Biochemist: The target is a DUF4276 family protein from Eubacteriales: MTKKVILFLVEGPTDEDALAVIFTKLVNDHDIEFDVLHTDITADENMTVKYIEERIDKEIQKYLLKNLFIVADDILKVIQIIDTDGAFIPPSLVRQSENGKTEYFDTHIEAKNKDRLIRRNLSKRKIVYSLYNQETVAGFPYEIYYFSRNMEHVLHDRAEDLTDDEKENLAFDIADQYTDQPEKFLEYLYDDGFHVCGTYKDTWEFIMDGNHSLNRYCNVAVFFEQLGIGLEKTEG

The starting minibinder is: SADRAFREEFRHLATHAAIARLNGNARKEREAIEDLQELLSNYDDPAVKQRSLERHAKLFTPESLAQLREFAN

Structural biologist: All structures and binding effects here, however plausible, are computed rather than measured.

Biochemist: Can a binder with arginine in place of Glu8 and asparagine in place of His56 out-bind the starting design?

Structural biologist: Yes, it is predicted to. On helix 1, Glu8 only brushes target Glu168, whereas Arg8 packs against it and forms a salt bridge, plausibly turning repulsion into attraction. On helix 3, Asn56 gives up histidine's contact with target Phe172. Neither mutation is tested alone, and both enter the template, the best design so far.

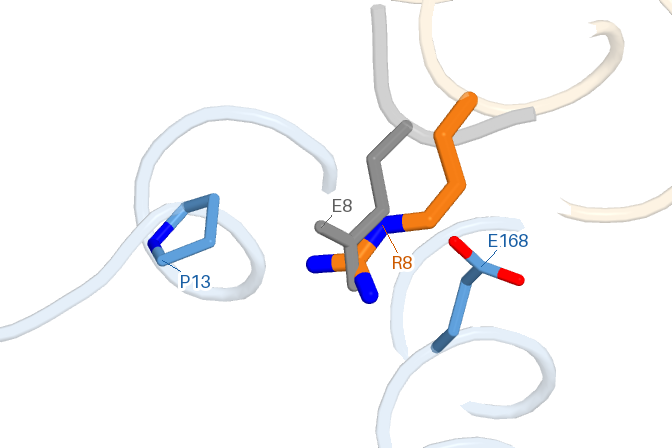
Arginine in place of Glu8 near target Pro13 and Glu168, with the old side chain gray, the new orange and target residues blue. Throughout, dashed lines are the polar contacts of just the one model drawn; the text counts only contacts that most of the models share.

Biochemist: Does tyrosine in place of Asn23 improve the fit?

Structural biologist: No, predicted binding worsens sharply. Asn23, on helix 1, grazes target Thr24 and Glu33. Tyrosine rests against target Asp31, while binder Lys28 loses its hydrogen bond to target Asn67. The ring may be too bulky here.

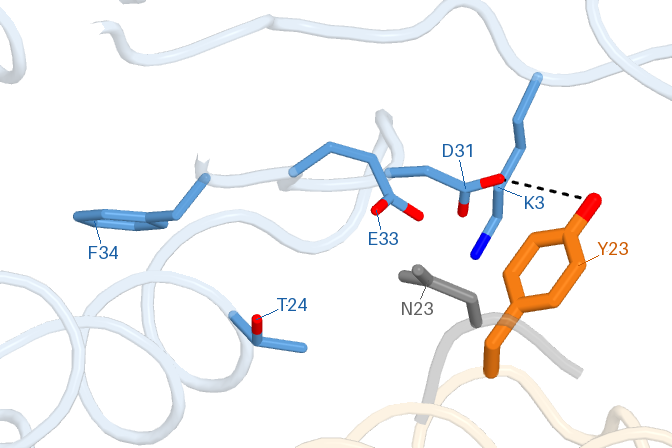
Tyrosine in place of Asn23, near target Thr24, Asp31 and Glu33.

Biochemist: Does putting methionine in place of Arg7, glutamate in place of Leu22, aspartate in place of Asn23 and lysine in place of Arg55 undermine the template?

Structural biologist: Yes, severely, and no reliable pose is predicted. In the template, Arg7 pairs with target Glu168, Arg55 with target Asp173 and Asp176, and Leu22 lies against target Thr24 and Lys25. A more negative binder probably suits this acidic surface poorly.

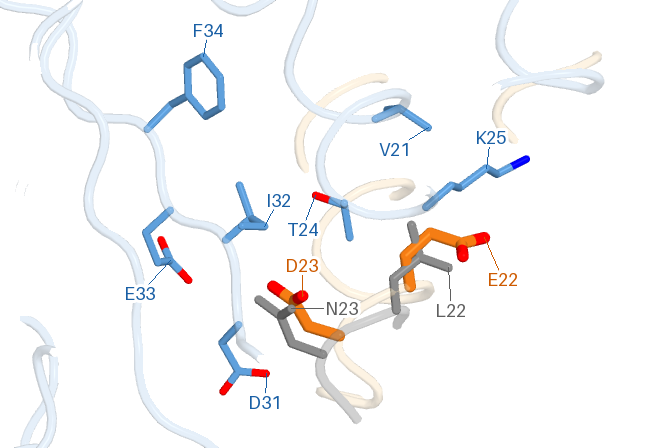
Aspartate in place of Asn23 and glutamate in place of Leu22, near target Thr24, Lys25 and Asp31.

Biochemist: With methionine in place of Arg11 and aspartate in place of Asn23, is binding stronger or weaker?

Structural biologist: Much weaker in the prediction, with the pose uncertain. Methionine cannot reproduce Arg11's salt bridge to target Asp176, and aspartate may repel target Glu33. Either could be responsible.

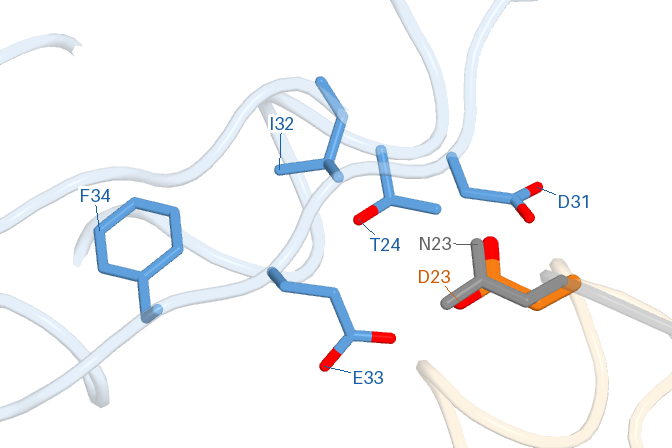
Aspartate in place of Asn23, near target Asp31 and Glu33.

Biochemist: Could tyrosine in place of Asn23 and valine in place of Arg55 cost some grip?

Structural biologist: Yes, the modelled grip loosens greatly, leaving no trustworthy pose. Valine lacks the reach and charge that let Arg55 cover target Phe172 and pair with nearby aspartates, though the tyrosine alone is already damaging.

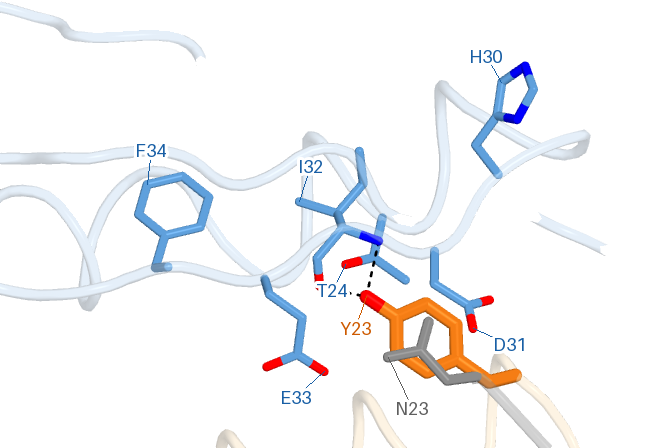
Tyrosine in place of Asn23, near target His30, Asp31 and Glu33.

Biochemist: Should I prioritize lysine in place of Arg4, tyrosine in place of Leu22, tryptophan in place of Arg27 and histidine in place of Leu59?

Structural biologist: No, expected binding falls steeply. Lys4 still pairs with target Asp165, Tyr22 trades target Thr24 for Val21, and binder positions 27 and 59 remain marginal. Binder Arg11 loses its bridge to target Asp176, but no single cause stands out.

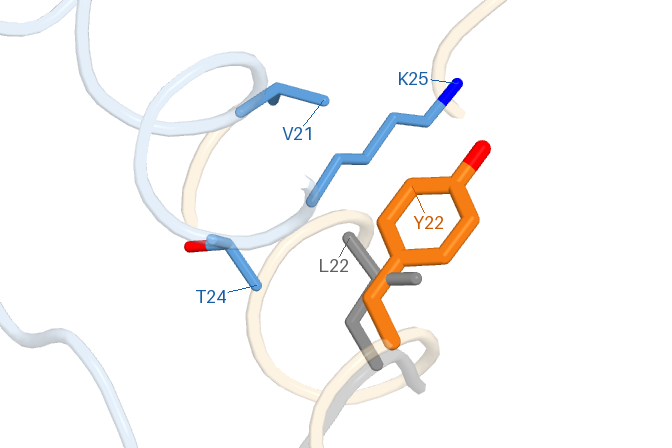
Tyrosine in place of Leu22, near target Val21, Thr24 and Lys25.

Biochemist: Can the variant with leucine in place of Lys58 out-bind the template?

Structural biologist: Yes, by prediction it can. This helix 3 position exchanges a salt bridge with target Asp180 for packing against target Asp176 and Thr179. Binder Arg11 leaves target Asp176 and hydrogen-bonds to the backbone of target Asp17, while binder Thr15 meets target Glu16. The binder may settle more snugly, and Leu58 joins the template.

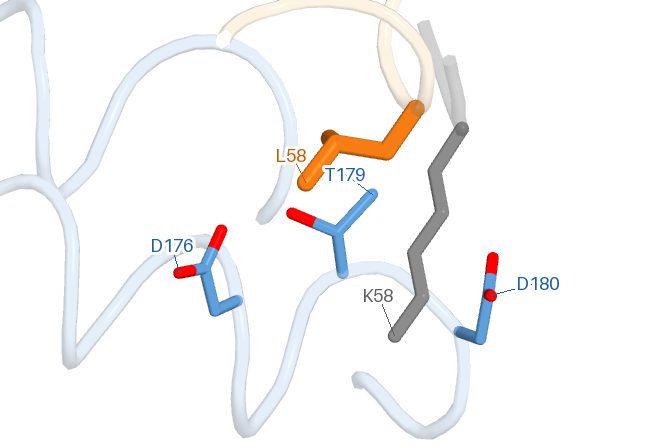
Leucine in place of Lys58, near target Asp176, Thr179 and Asp180.

Biochemist: Does complementarity improve with serine in place of Arg8, lysine in place of Ala18, leucine in place of Ile19 and methionine in place of Leu22?

Structural biologist: No, computed binding is far worse, without a dependable pose. Serine cannot keep Arg8's salt bridges to target Asp17 and Glu168. The other mutations may disturb helix 1's fit along target Ala20, Val21 and Thr24.

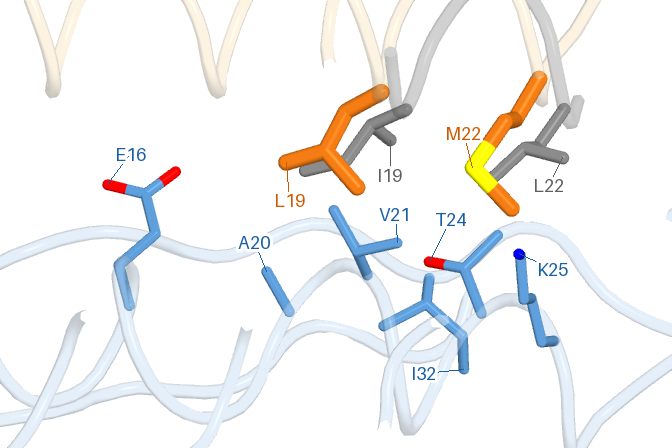
Leucine in place of Ile19 and methionine in place of Leu22, near target Ala20, Thr24 and Lys25.

Biochemist: Is the template undermined by lysine in place of Arg11, lysine in place of Thr15, asparagine in place of His16 and leucine in place of Asn23?

Structural biologist: Yes, predicted binding drops heavily, and the new contacts are uncertain. Arg11 normally engages target Asp17 and Phe172 together, which lysine may struggle to do without a flat guanidinium group. The other mutations put contacts with target Glu16 and Asp31 at risk.

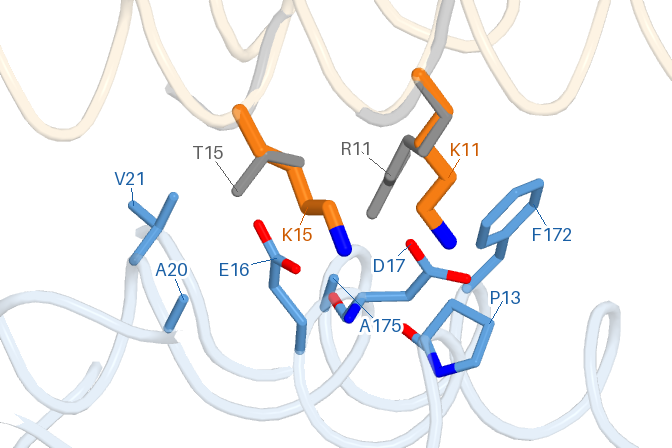
Lysines in place of Arg11 and Thr15, overlaid on the template's pose near target Glu16, Asp17 and Phe172.

Biochemist: Would phenylalanine in place of Tyr43 make a stronger or weaker binder?

Structural biologist: Neither; the predictions are comparable. This loop position makes no lasting target contact with or without the hydroxyl. Tyr43 stays.

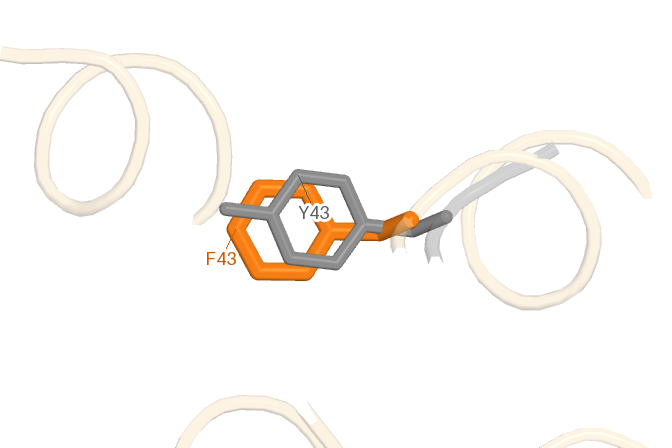
Phenylalanine in place of Tyr43, with no target residue close enough to draw.

Biochemist: Could alanine in place of Leu22 and tyrosine in place of Asn23 loosen the grip?

Structural biologist: Yes, greatly, according to the model, which finds no convincing pose. Alanine probably sacrifices leucine's packing against target Thr24 and Lys25, but the unfavorable tyrosine obscures its effect.

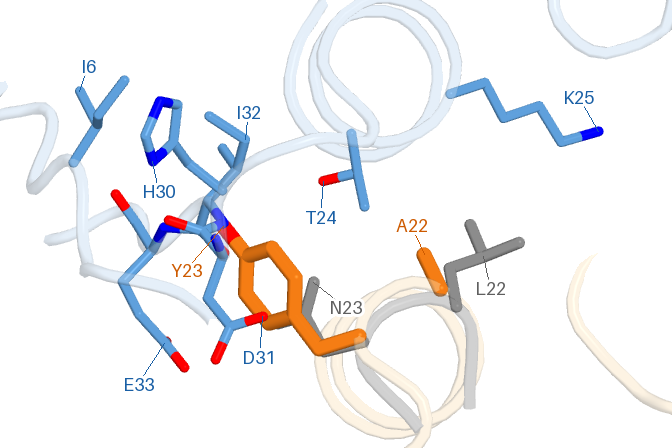
Tyrosine in place of Asn23 and alanine in place of Leu22, overlaid on the template's pose near target Thr24, Lys25 and Asp31.

Biochemist: Should I favor valine in place of Arg8, tryptophan in place of His16, valine in place of Ala18 and isoleucine in place of Arg27?

Structural biologist: No, predicted binding is far weaker. Trp16 keeps a hydrogen bond to target Glu16, Val18 packs against target Val21, and Ile27 still meets target Phe69. Val8 touches target Glu168 but forfeits arginine's salt bridges, and binder Leu58 loses its packing. Hydrophobic contact seems a poor substitute for charge here.

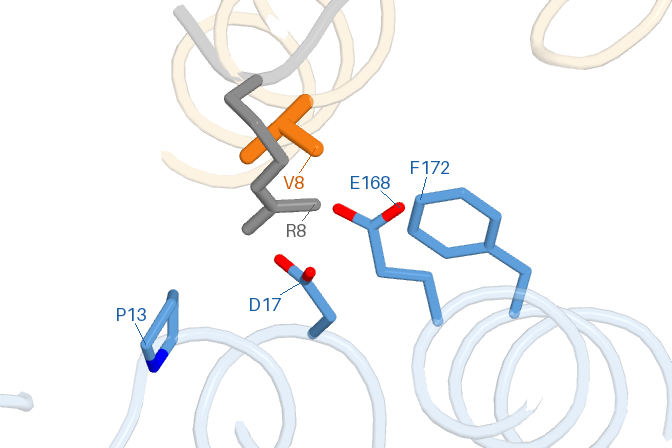
Valine in place of Arg8, near target Asp17 and Glu168.

Biochemist: Can a variant with leucine in place of Ala32, serine in place of Asp45, arginine in place of Glu54 and alanine in place of Glu70 out-bind the template?

Structural biologist: Yes, it is expected to. These positions, in helix 2, a loop, helix 3 and helix 4 respectively, have no persistent target contacts before or after, so direct contacts don't explain it. Shedding negative charge might help. Elsewhere, binder Asn23 gains a hydrogen bond to target Glu33, and binder Ile19 eases off target Ala20. All four mutations are kept.

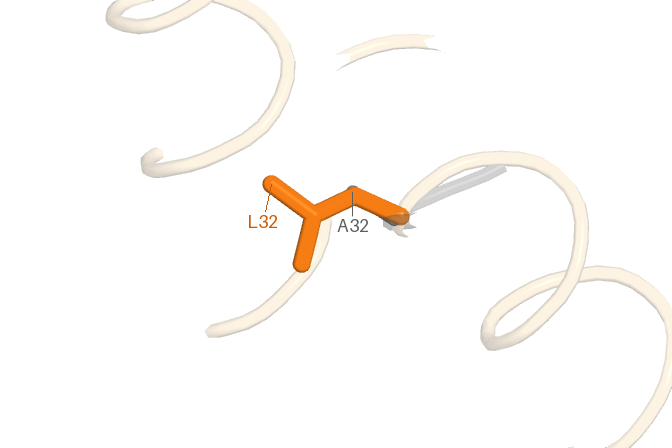
Leucine in place of Ala32, with no target residue close enough to draw.

Biochemist: Do arginine in place of His16 and leucine in place of Ile19 improve complementarity?

Structural biologist: No, modelled binding is much worse. Arg16 turns a hydrogen bond with target Glu16 into a salt bridge, and Leu19 packs against target Thr24, which isoleucine only skims. However, binder Arg4 and Arg7 lose bridges to target Glu168, and binder Arg8 to target Asp17. Local gains may come at the expense of helix 1's alignment.

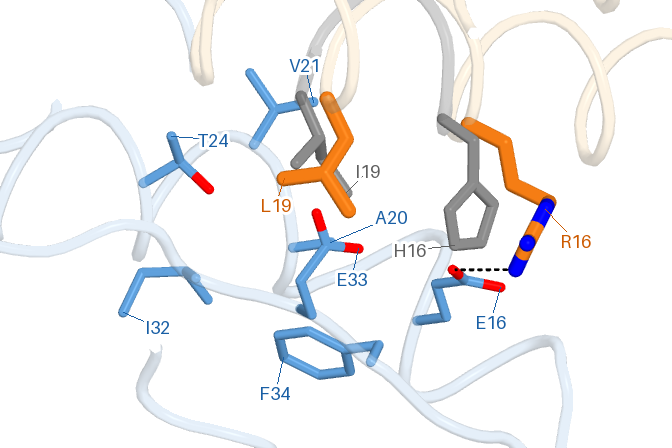
Leucine in place of Ile19 and arginine in place of His16, near target Glu16, Ala20 and Thr24.

Biochemist: Does serine in place of Arg8, alone, undermine the template?

Structural biologist: Yes, the predicted loss is large. Serine scarcely reaches target Glu168, and the salt bridges to it and target Asp17 vanish. This trial isolates the position, suggesting that it needs a long, positive side chain.

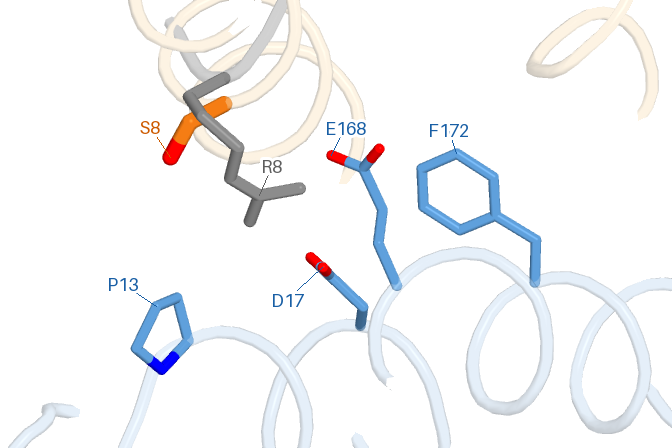
Serine in place of Arg8, near target Asp17 and Glu168.

Biochemist: Which design is best overall?

Structural biologist: The one carrying Arg8, Leu32, Ser45, Arg54, Asn56, Leu58 and Ala70. It is predicted to bind far better than the start, with a confidently modelled interface: SADRAFRREFRHLATHAAIARLNGNARKERELIEDLQELLSNYDSPAVKQRSLRRNALLFTPESLAQLRAFAN

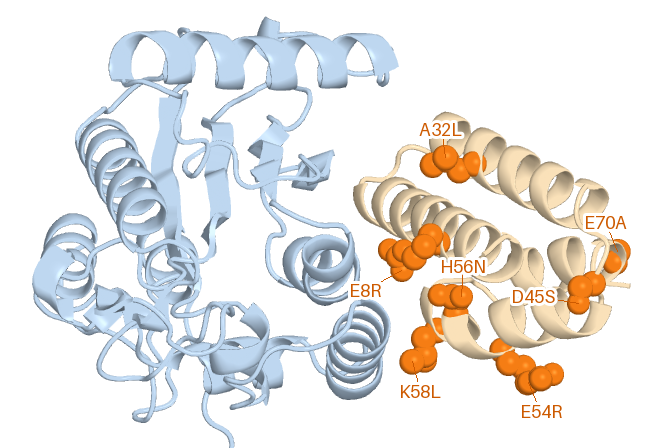
The final complex, target pale blue and binder pale orange, with side chains that differ from the start as orange spheres.

Biochemist: What does this target want from a binder?

Structural biologist: The predictions favor arginines facing its acidic surface. Binder Arg4 and Arg7 pair with target Asp165 and Glu168, and binder Arg8 with target Asp17 and Glu168. Binder Arg11 and Arg55 lie against target Phe172 while reaching nearby aspartates. Only Arg8 is tested individually.

They also favor moderately sized polar residues, binder His12, Thr15 and His16, around target Glu16, and aliphatic binder Leu22 against target Thr24 and Lys25. Compact binder Asn23 hydrogen-bonds to target Glu33 and the backbone of target Ile32, while binder Arg27, Lys28 and Glu31 surround target Phe69. Leucine is preferred to lysine at binder position 58, although its packing is not evident in the final complex.

The predictions argue against stripping interface arginines, putting tyrosine at binder position 23 and, less certainly, adding negative charge or reshaping the middle of helix 1.